Target, fatty acid binding protein 12: MVDQLQGTWKSISCENFEEYMKELGIGRARRKLGCLAKPTVTISTQEGLITIKTRSIFKNNEISFKLGEEFEENTPGGHKTKSVVNLDNDCLIQVQDWNGKETTIKRKVVDGKMVVESAVNNVICTRTYERVQTNSASNS

Starting design, a 69-residue minibinder: EPPLLADMNPDEVYNFFKNRPELLGPGDWDDVLEELQEETGKKTFTKDEFKKEFHKFIQSMIDFIHVHQ

Co-folded model of the target and the binder:
């Protein structure tokens, strides 16, 4: 069911993230810094538990959840989120409450790339990831 | 082993970005200062004060990025 999403993915593009952040009340300088994050995301499953690991220069992070079961994330900055994730037709749909606002994050594979759509109100940010090869191509 | 930004102290965060102008150029530093002035109500910062506020500034973005991936 989530088999297509399993693997390691590297961010290659992000569209409309500045408007997404602006809708969430993020200031201009912080929005520029947010655009520096080019994460590598690893998605795996084991016995119904889905794990999403994120690696970046900012922080390494990991969430684990079962479909339909609410989970929380607590951050040192005082932001607390509650999420539930469901699967609809190979699309992993996360609904989260961030700082009193509802956001959605939809993850799906399109043409061999993972496409992640984050939405708040009527603003949609689209991130595209390409699959990272697990074995080296020929190198010097 | 270089630490992640989340694990850096104020001096380390400041030096990380100062040594990488391709990430934050002069105009970006001006934007950071402007936002810090608005948030704190201060017009000027000592170097140490700026580093501490910049550190908090970066940590808030790490929390945001963490949630929205």
């Amino acid at each position: 069911m989530v088999d297509q999403l399993q693997g390691t993915w590297k961010s290659i593009s992000c569209e409309n993230f500045e408007e997404y952040m602006k809708e969430l009340g993020i200031g201009r300088a912080r929005r520029k810094l947010g655009c520096l994050a080019k994460p590598t995301v690893t998605i795996s499953t084991q016995e119904g538990l889905i794990t999403i690991k994120t690696r970046s220069i900012f922080k390494n992070n990991e969430i684990s959840f079962k479909l339909g079961e609410e989970f929380e994330e607590n951050t040192p900055g005082g932001h607390k989120t509650k999420s539930v994730v469901n699967l609809d037709n190979d699309c992993l749909i996360q609904v989260q409450d961030w700082n009193g606002k509802e956001t959605t994050i939809k993850r799906k594979v399109v043409d061999g790339k993972m496409v992640v759509e984050s939405a708040v109100n009527n603003v949609i940010c689209t991130r595209t990831y390409e699959r990272v090869q697990t074995n080296s191509a020929s190198n010097s | 082993e270089p630490p992640l930004l989340a694990d850096m102290n104020p001096d380390e965060v400041y030096n990380f970005f100062k040594n990488r102008p391709e990430l934050l150029g002069p105009g970006d530093w001006d934007d950071v200062l402007e936002e810090l002035q608005e948030e704190t109500g201060k017009k000027t910062f000592t170097k140490d004060e700026f580093k501490k506020e910049f550190h908090k500034f970066i940590q808030s973005m790490i929390d945001f990025i963490h949630v929205h991936q």

The site comprised the target's helical region from Phe17 to Leu36, its loops around Phe58 and Pro76, and strand residues including Trp98. The binder's third helix lay among these elements, its second helix faced target Arg28, Arg30 and Lys32, and its N-terminal loop ran beside the target's Phe58 loop. All structures and binding effects described here were computed, not measured. Each variant carried substitutions in the parent sequence, the best binder design at that point.

## Variant 1: M61Y

Binder Met61, in the third helix, packed against target Arg30. M61Y left predicted binding about the same and was not retained. The tyrosine hydrogen-bonded to the backbone of target Leu33 and Gly34 and touched Leu33 and Phe58. Binder Phe57 and Ile58 lost contact with target Leu33, which may have offset these gains.

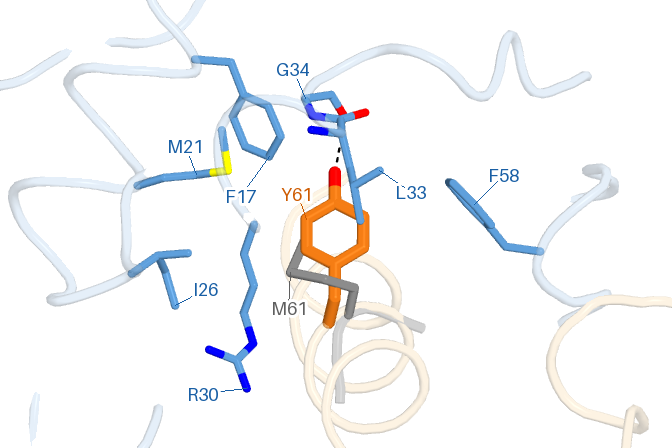
M61Y, with the old side chain in gray, the new one in orange, and target residues including Arg30, Leu33 and Phe58 in blue. The close-ups each come from a single predicted structure, whose polar contacts are dashed; the discussion ignores those that don't recur across predictions.

## Variant 2: L4M and E35I

Binder Leu4 touched target Lys59 and Asn60. Binder Glu35 formed a salt bridge with target Arg30 and hydrogen bonds to the backbone of Arg28 and Ala29. The variant ranked lower and was dropped. Met4 kept the leucine's partners, whereas Ile35 only rested against target Ala29, making the lost polar contacts the likelier cause.

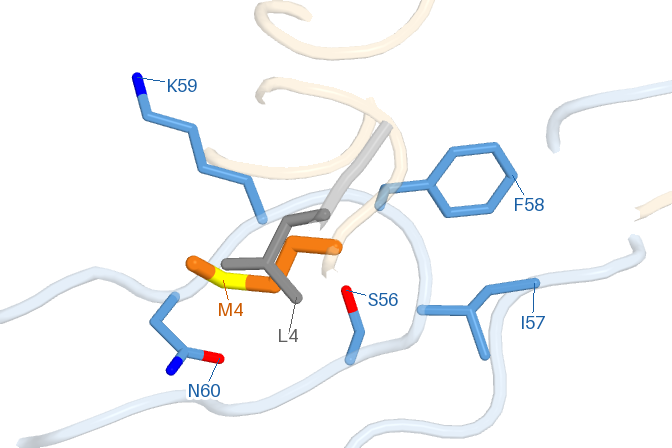
L4M beside target Ile57, Lys59 and Asn60.

## Variant 3: I62L

Binder Ile62, in the third helix, lay against target Phe58 and Lys59. Computed binding was essentially unchanged by I62L, and the parent sequence stood. Leucine reached the same residues, suggesting that this loop accommodated either isomer.

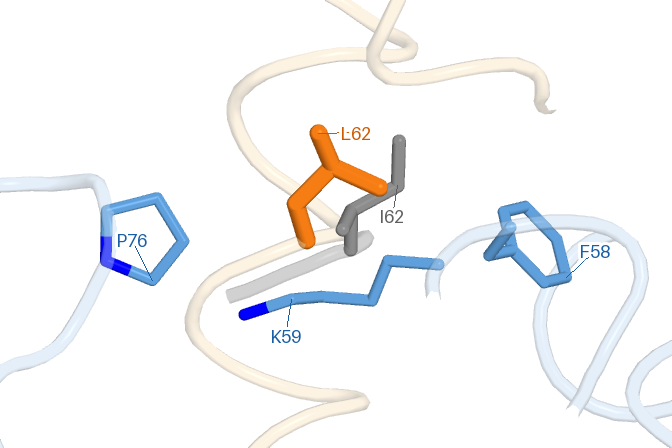
I62L near target Phe58, Lys59 and Pro76.

## Variant 4: V13L and L23Y

Binder Val13, in the first helix, had no stable target contact, and loop residue Leu23 touched target Leu36. The pair ranked level with the parent sequence and was not kept. Tyr23 reached target Ile57 as well as Leu36, without evident benefit.

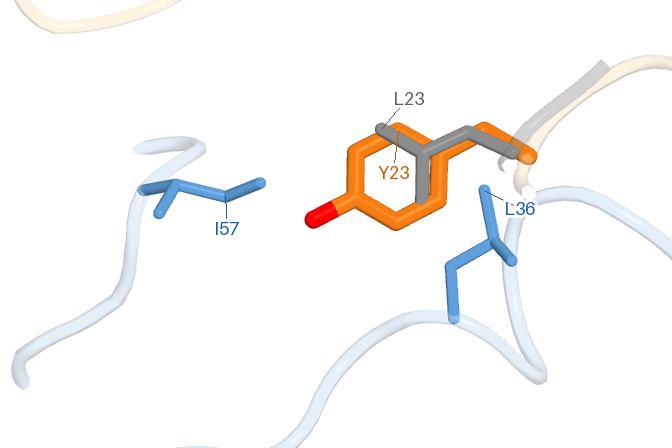
L23Y with target Leu36 and Ile57.

## Variant 5: H66K and Q69D

Binder His66 hydrogen-bonded to target Asn61 and Glu73, while the terminal Gln69 lay against target Pro39 and Thr54. Predicted affinity held steady, and neither substitution was adopted. Lys66 exchanged the bond to target Glu73 for one to the Asn74 backbone, and Asp69 kept target Thr54 but lost Pro39. These positions appeared to tolerate other polar side chains.

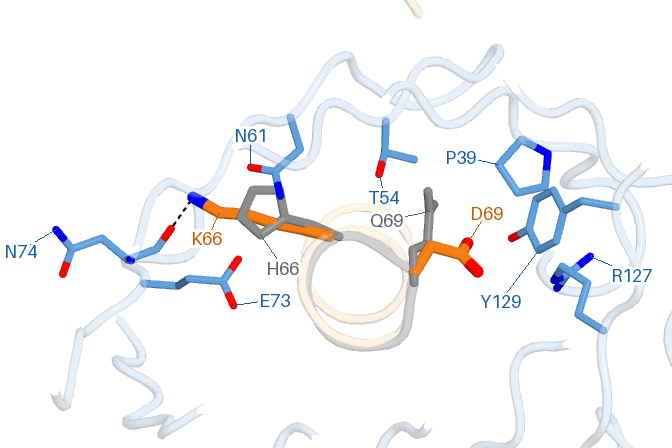
H66K and Q69D among target Pro39, Thr54, Asn61, Glu73 and Asn74.

## Variant 6: H68L

Binder His68, ending the third helix, hydrogen-bonded to target Tyr20 and packed against Tyr20 and Trp98. H68L was a comparable predicted binder and was not carried forward. Leucine touched target Tyr20 and Leu24, so nonpolar packing may have compensated for the missing hydrogen bond.

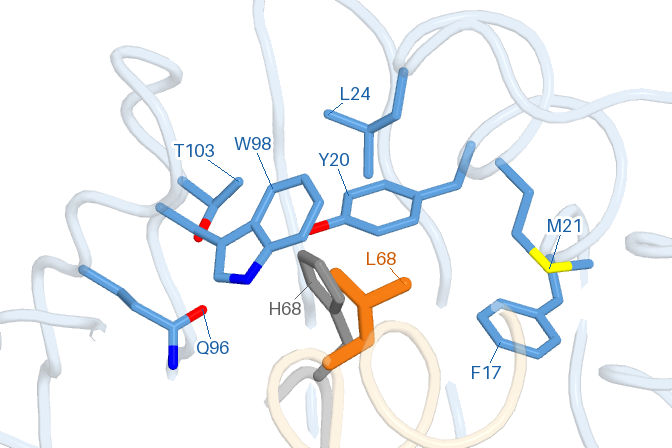
H68L near target Tyr20, Leu24 and Trp98.

## Variant 7: F57M

Binder Phe57, in the third helix, sat against target Ala29, Arg30 and Leu33. F57M was predicted to strengthen binding greatly, and the variant became the parent sequence. Methionine kept the same partners, and binder Phe17 gained contact with target Leu36. The contacts hardly explained so large an effect, although a flexible chain may have fitted this helical surface better than a rigid ring.

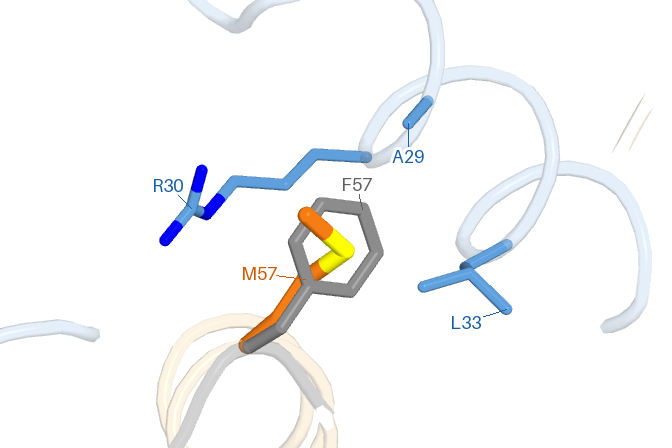
F57M against target Ala29, Arg30 and Leu33.

## Variant 8: M61I and I65M

In the new parent sequence, Met61 touched target Ile26 and Arg30, and Ile65, a helical turn away, touched target Ala37 and Phe58. Computed binding went up, and both substitutions were retained. Ile61 packed against target Arg30 and Phe58, Met65 reached target Phe17, and binder Asp63 gained a hydrogen bond to target His79. The exchanged side chains may have filled the nonpolar space better together, but their separate effects were unresolved.

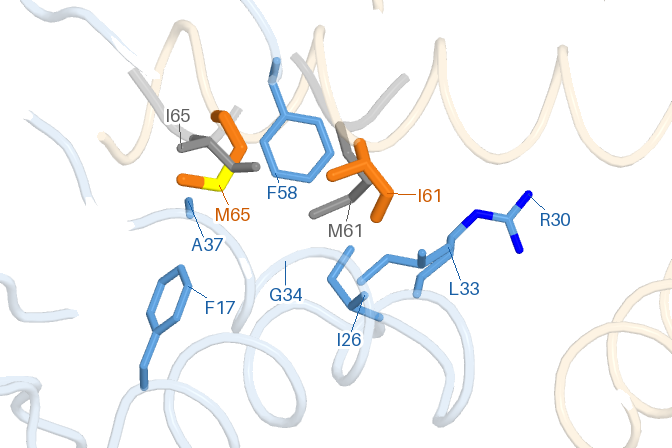
M61I and I65M among target Phe17, Arg30, Ala37 and Phe58.

## Variant 9: S60W and I62F

Binder Ser60 hydrogen-bonded to target Arg30, and Ile62 contacted target Phe58 and Lys59. This variant was a poorer predicted binder and was set aside. Trp60 lay against target Ile26, Arg30 and Pro76 without the hydrogen bond, while Phe62 kept the isoleucine's partners. Binder Glu35 and Asp63 lost hydrogen bonds to the target's Arg30 backbone and Thr75, respectively. Added bulk at either position may have disturbed these polar contacts.

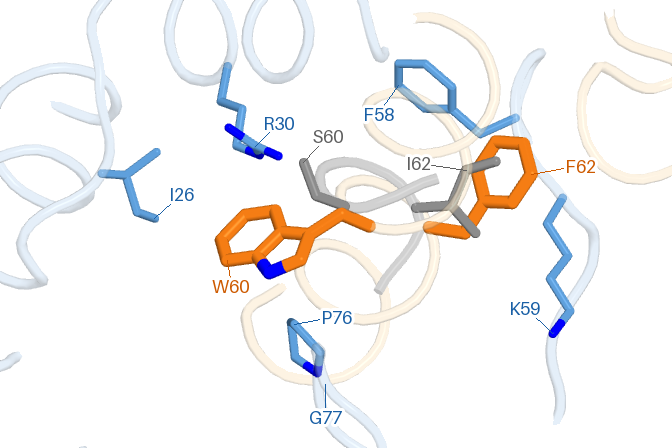
S60W and I62F with target Ile26, Arg30, Phe58, Lys59 and Pro76.

## Variant 10: V32I

Binder Val32, in the second helix, only grazed target Ala29. V32I made no appreciable difference to the ranking and was not kept. Isoleucine remained just as peripheral, its extra carbon apparently finding little to pack against.

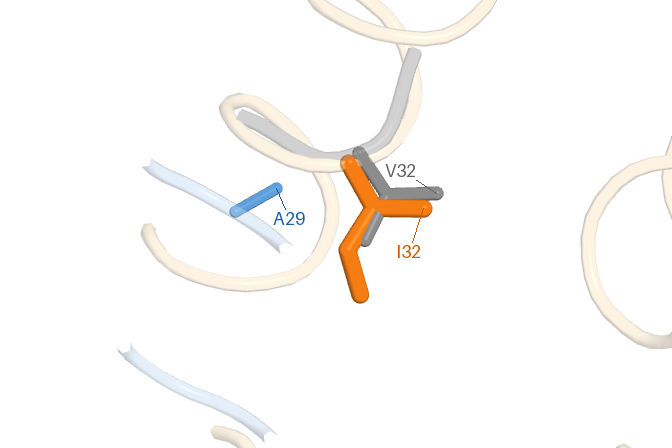
V32I near target Ala29.

## Variant 11: P26A and E39D

In the binder's second helix, Pro26 lacked a persistent target contact and Glu39 formed a salt bridge with target Arg30. Predicted affinity was similar after both substitutions, leaving the parent sequence in place. Asp39 preserved the bridge, suggesting that a shorter acid sufficed here.

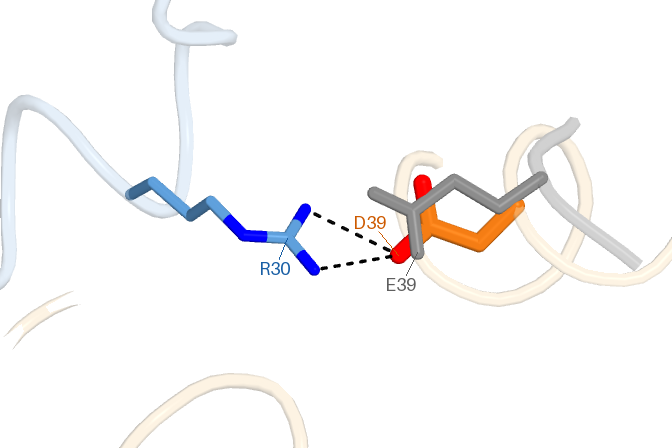
E39D beside target Arg30.

## Variant 12: E1Q and I62V

Binder Glu1 had no stable partner on the target, while Ile62 packed against target Phe58 and Lys59. The variant ranked higher and became the parent sequence. Gln1 remained unengaged and Val62 kept the same neighbors. Elsewhere, binder Asp31, Met65 and Gln69 gained packing against target Arg28, Phe58 and Pro39, respectively. The smaller valine may have let the helix settle differently, though removing the charge at position 1 could also have contributed.

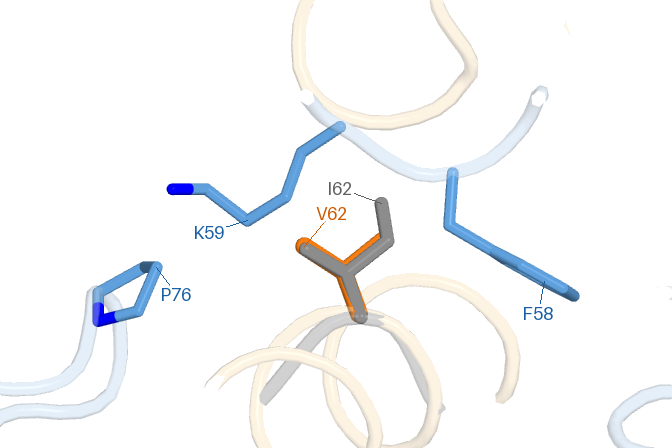
I62V with target Phe58, Lys59 and Pro76.

## Variant 13: E35Q and M57W

Binder Glu35 still engaged target Arg30 and the backbone of Arg28 and Ala29, and Met57 lay against target Ala29, Arg30 and Leu33. Predicted affinity fell sharply, and the pair was discarded. Gln35 only brushed the target, losing the salt bridge and hydrogen bonds. Trp57 kept the methionine's partners, but binder Ile58 lost target Leu33. Both the missing charge and the bulky ring plausibly contributed.

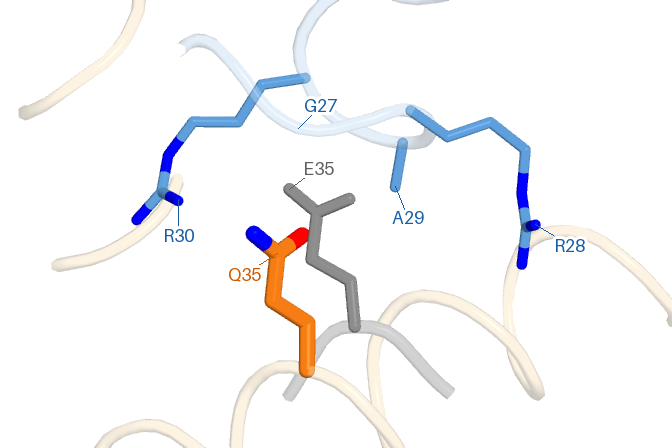
E35Q beside target Gly27, Arg28, Ala29 and Arg30.

## Variant 14: E35N

E35N alone replaced the binder glutamate that bridged to target Arg30 and bonded to the adjacent backbone. It was predicted to weaken binding and was not retained. Asn35 merely packed against target Ala29. A short, neutral amide probably lacked the reach and charge to engage both the arginine and the exposed backbone NH groups at the start of that target helix.

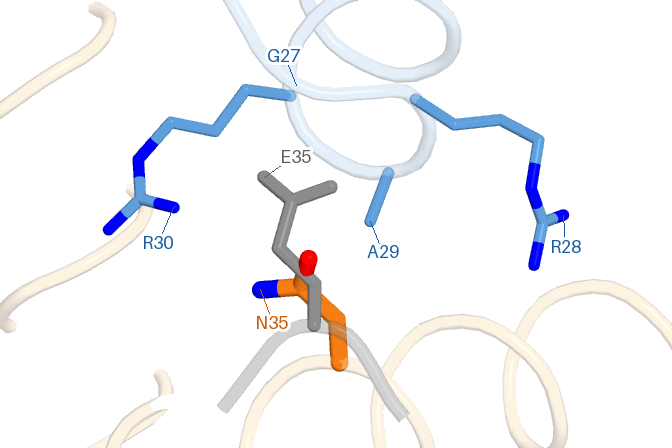
E35N near the target segment from Gly27 to Arg30.

## Variant 15: L23M and F64A

Binder Leu23 touched target Leu36, and Phe64 sat among target Phe17, Met21, Leu24, Ile26 and Trp98. Computed binding went down, so the parent sequence was unchanged. Met23 maintained its contact, but Ala64 scarcely reached target Ile26. Emptying this hydrophobic pocket was the likelier cause, although F64A was not tested alone.

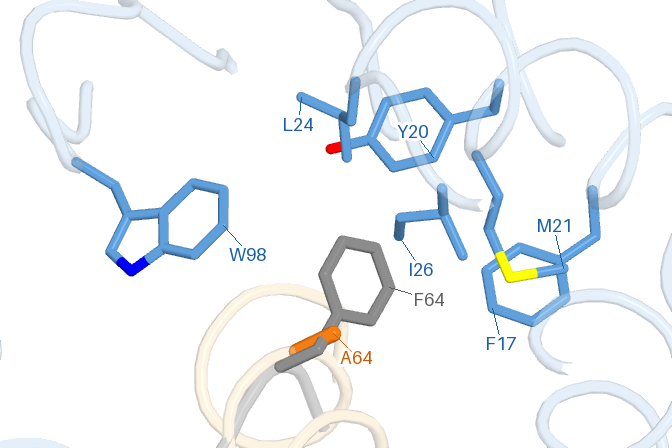
F64A among target Phe17, Met21, Leu24, Ile26 and Trp98.

## Variant 16: V32N and H68N

Binder Val32 made marginal contact with target Ala29, while His68 bonded to target Tyr20 and packed against Tyr20 and Trp98. The variant ranked lower and was not adopted. Asn32 stayed marginal, and Asn68 kept target Tyr20 but lost Trp98. Since H68L had lost that contact without penalty, the cost may have come from uncompensated packing loss or from asparagine's low helix propensity at either position.

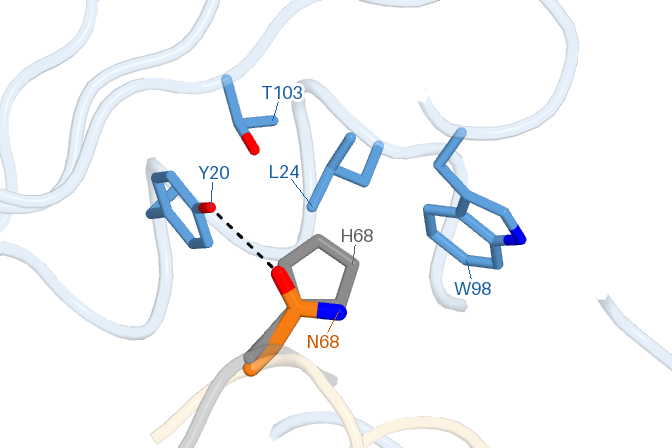
H68N with target Tyr20, Leu24 and Trp98.

## Final design and target preferences

The best design was variant 12, which carried E1Q, F57M, M61I, I62V and I65M and ranked far higher than the starting design.

Final sequence: QPPLLADMNPDEVYNFFKNRPELLGPGDWDDVLEELQEETGKKTFTKDEFKKEFHKMIQSIVDFMHVHQ

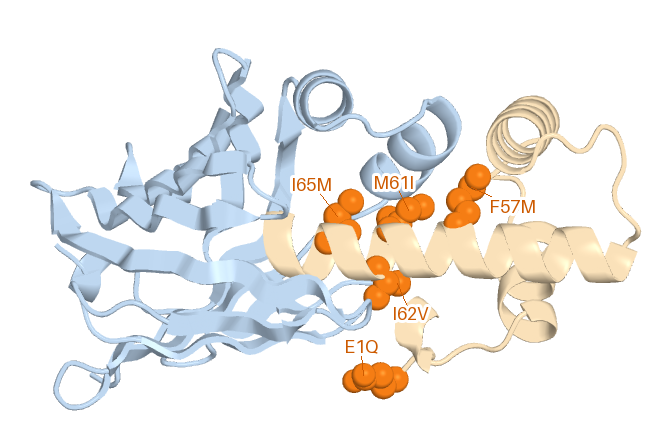
The final complex, with the target in pale blue, the binder in pale orange, and side chains differing from the start as orange spheres.

The predictions favored a third helix with closely fitted nonpolar side chains. Methionine at binder position 57, against target Ala29, Arg30 and Leu33, had the clearest support. Binder Ile61, Val62 and Met65 around target Phe58, and a large ring at position 64 in the pocket by target Phe17 and Trp98, were supported only by paired substitutions. Binder Leu5 and Ala6 added backbone hydrogen bonds to the target's Phe58 loop but were never varied.

The target's basic patch of Arg28, Arg30 and Lys32 was matched by binder acids at positions 28, 31, 35 and 39. Glutamate was preferred at 35, whereas aspartate also served at 39. Positions 23, 66 and 69 tolerated alternatives, and position 68 accepted histidine or leucine. The predictions argued against neutral residues at 35 and, less certainly, against alanine at 64, asparagine at 32 and 68 together, and bulky aromatics at 57, 60 or 62.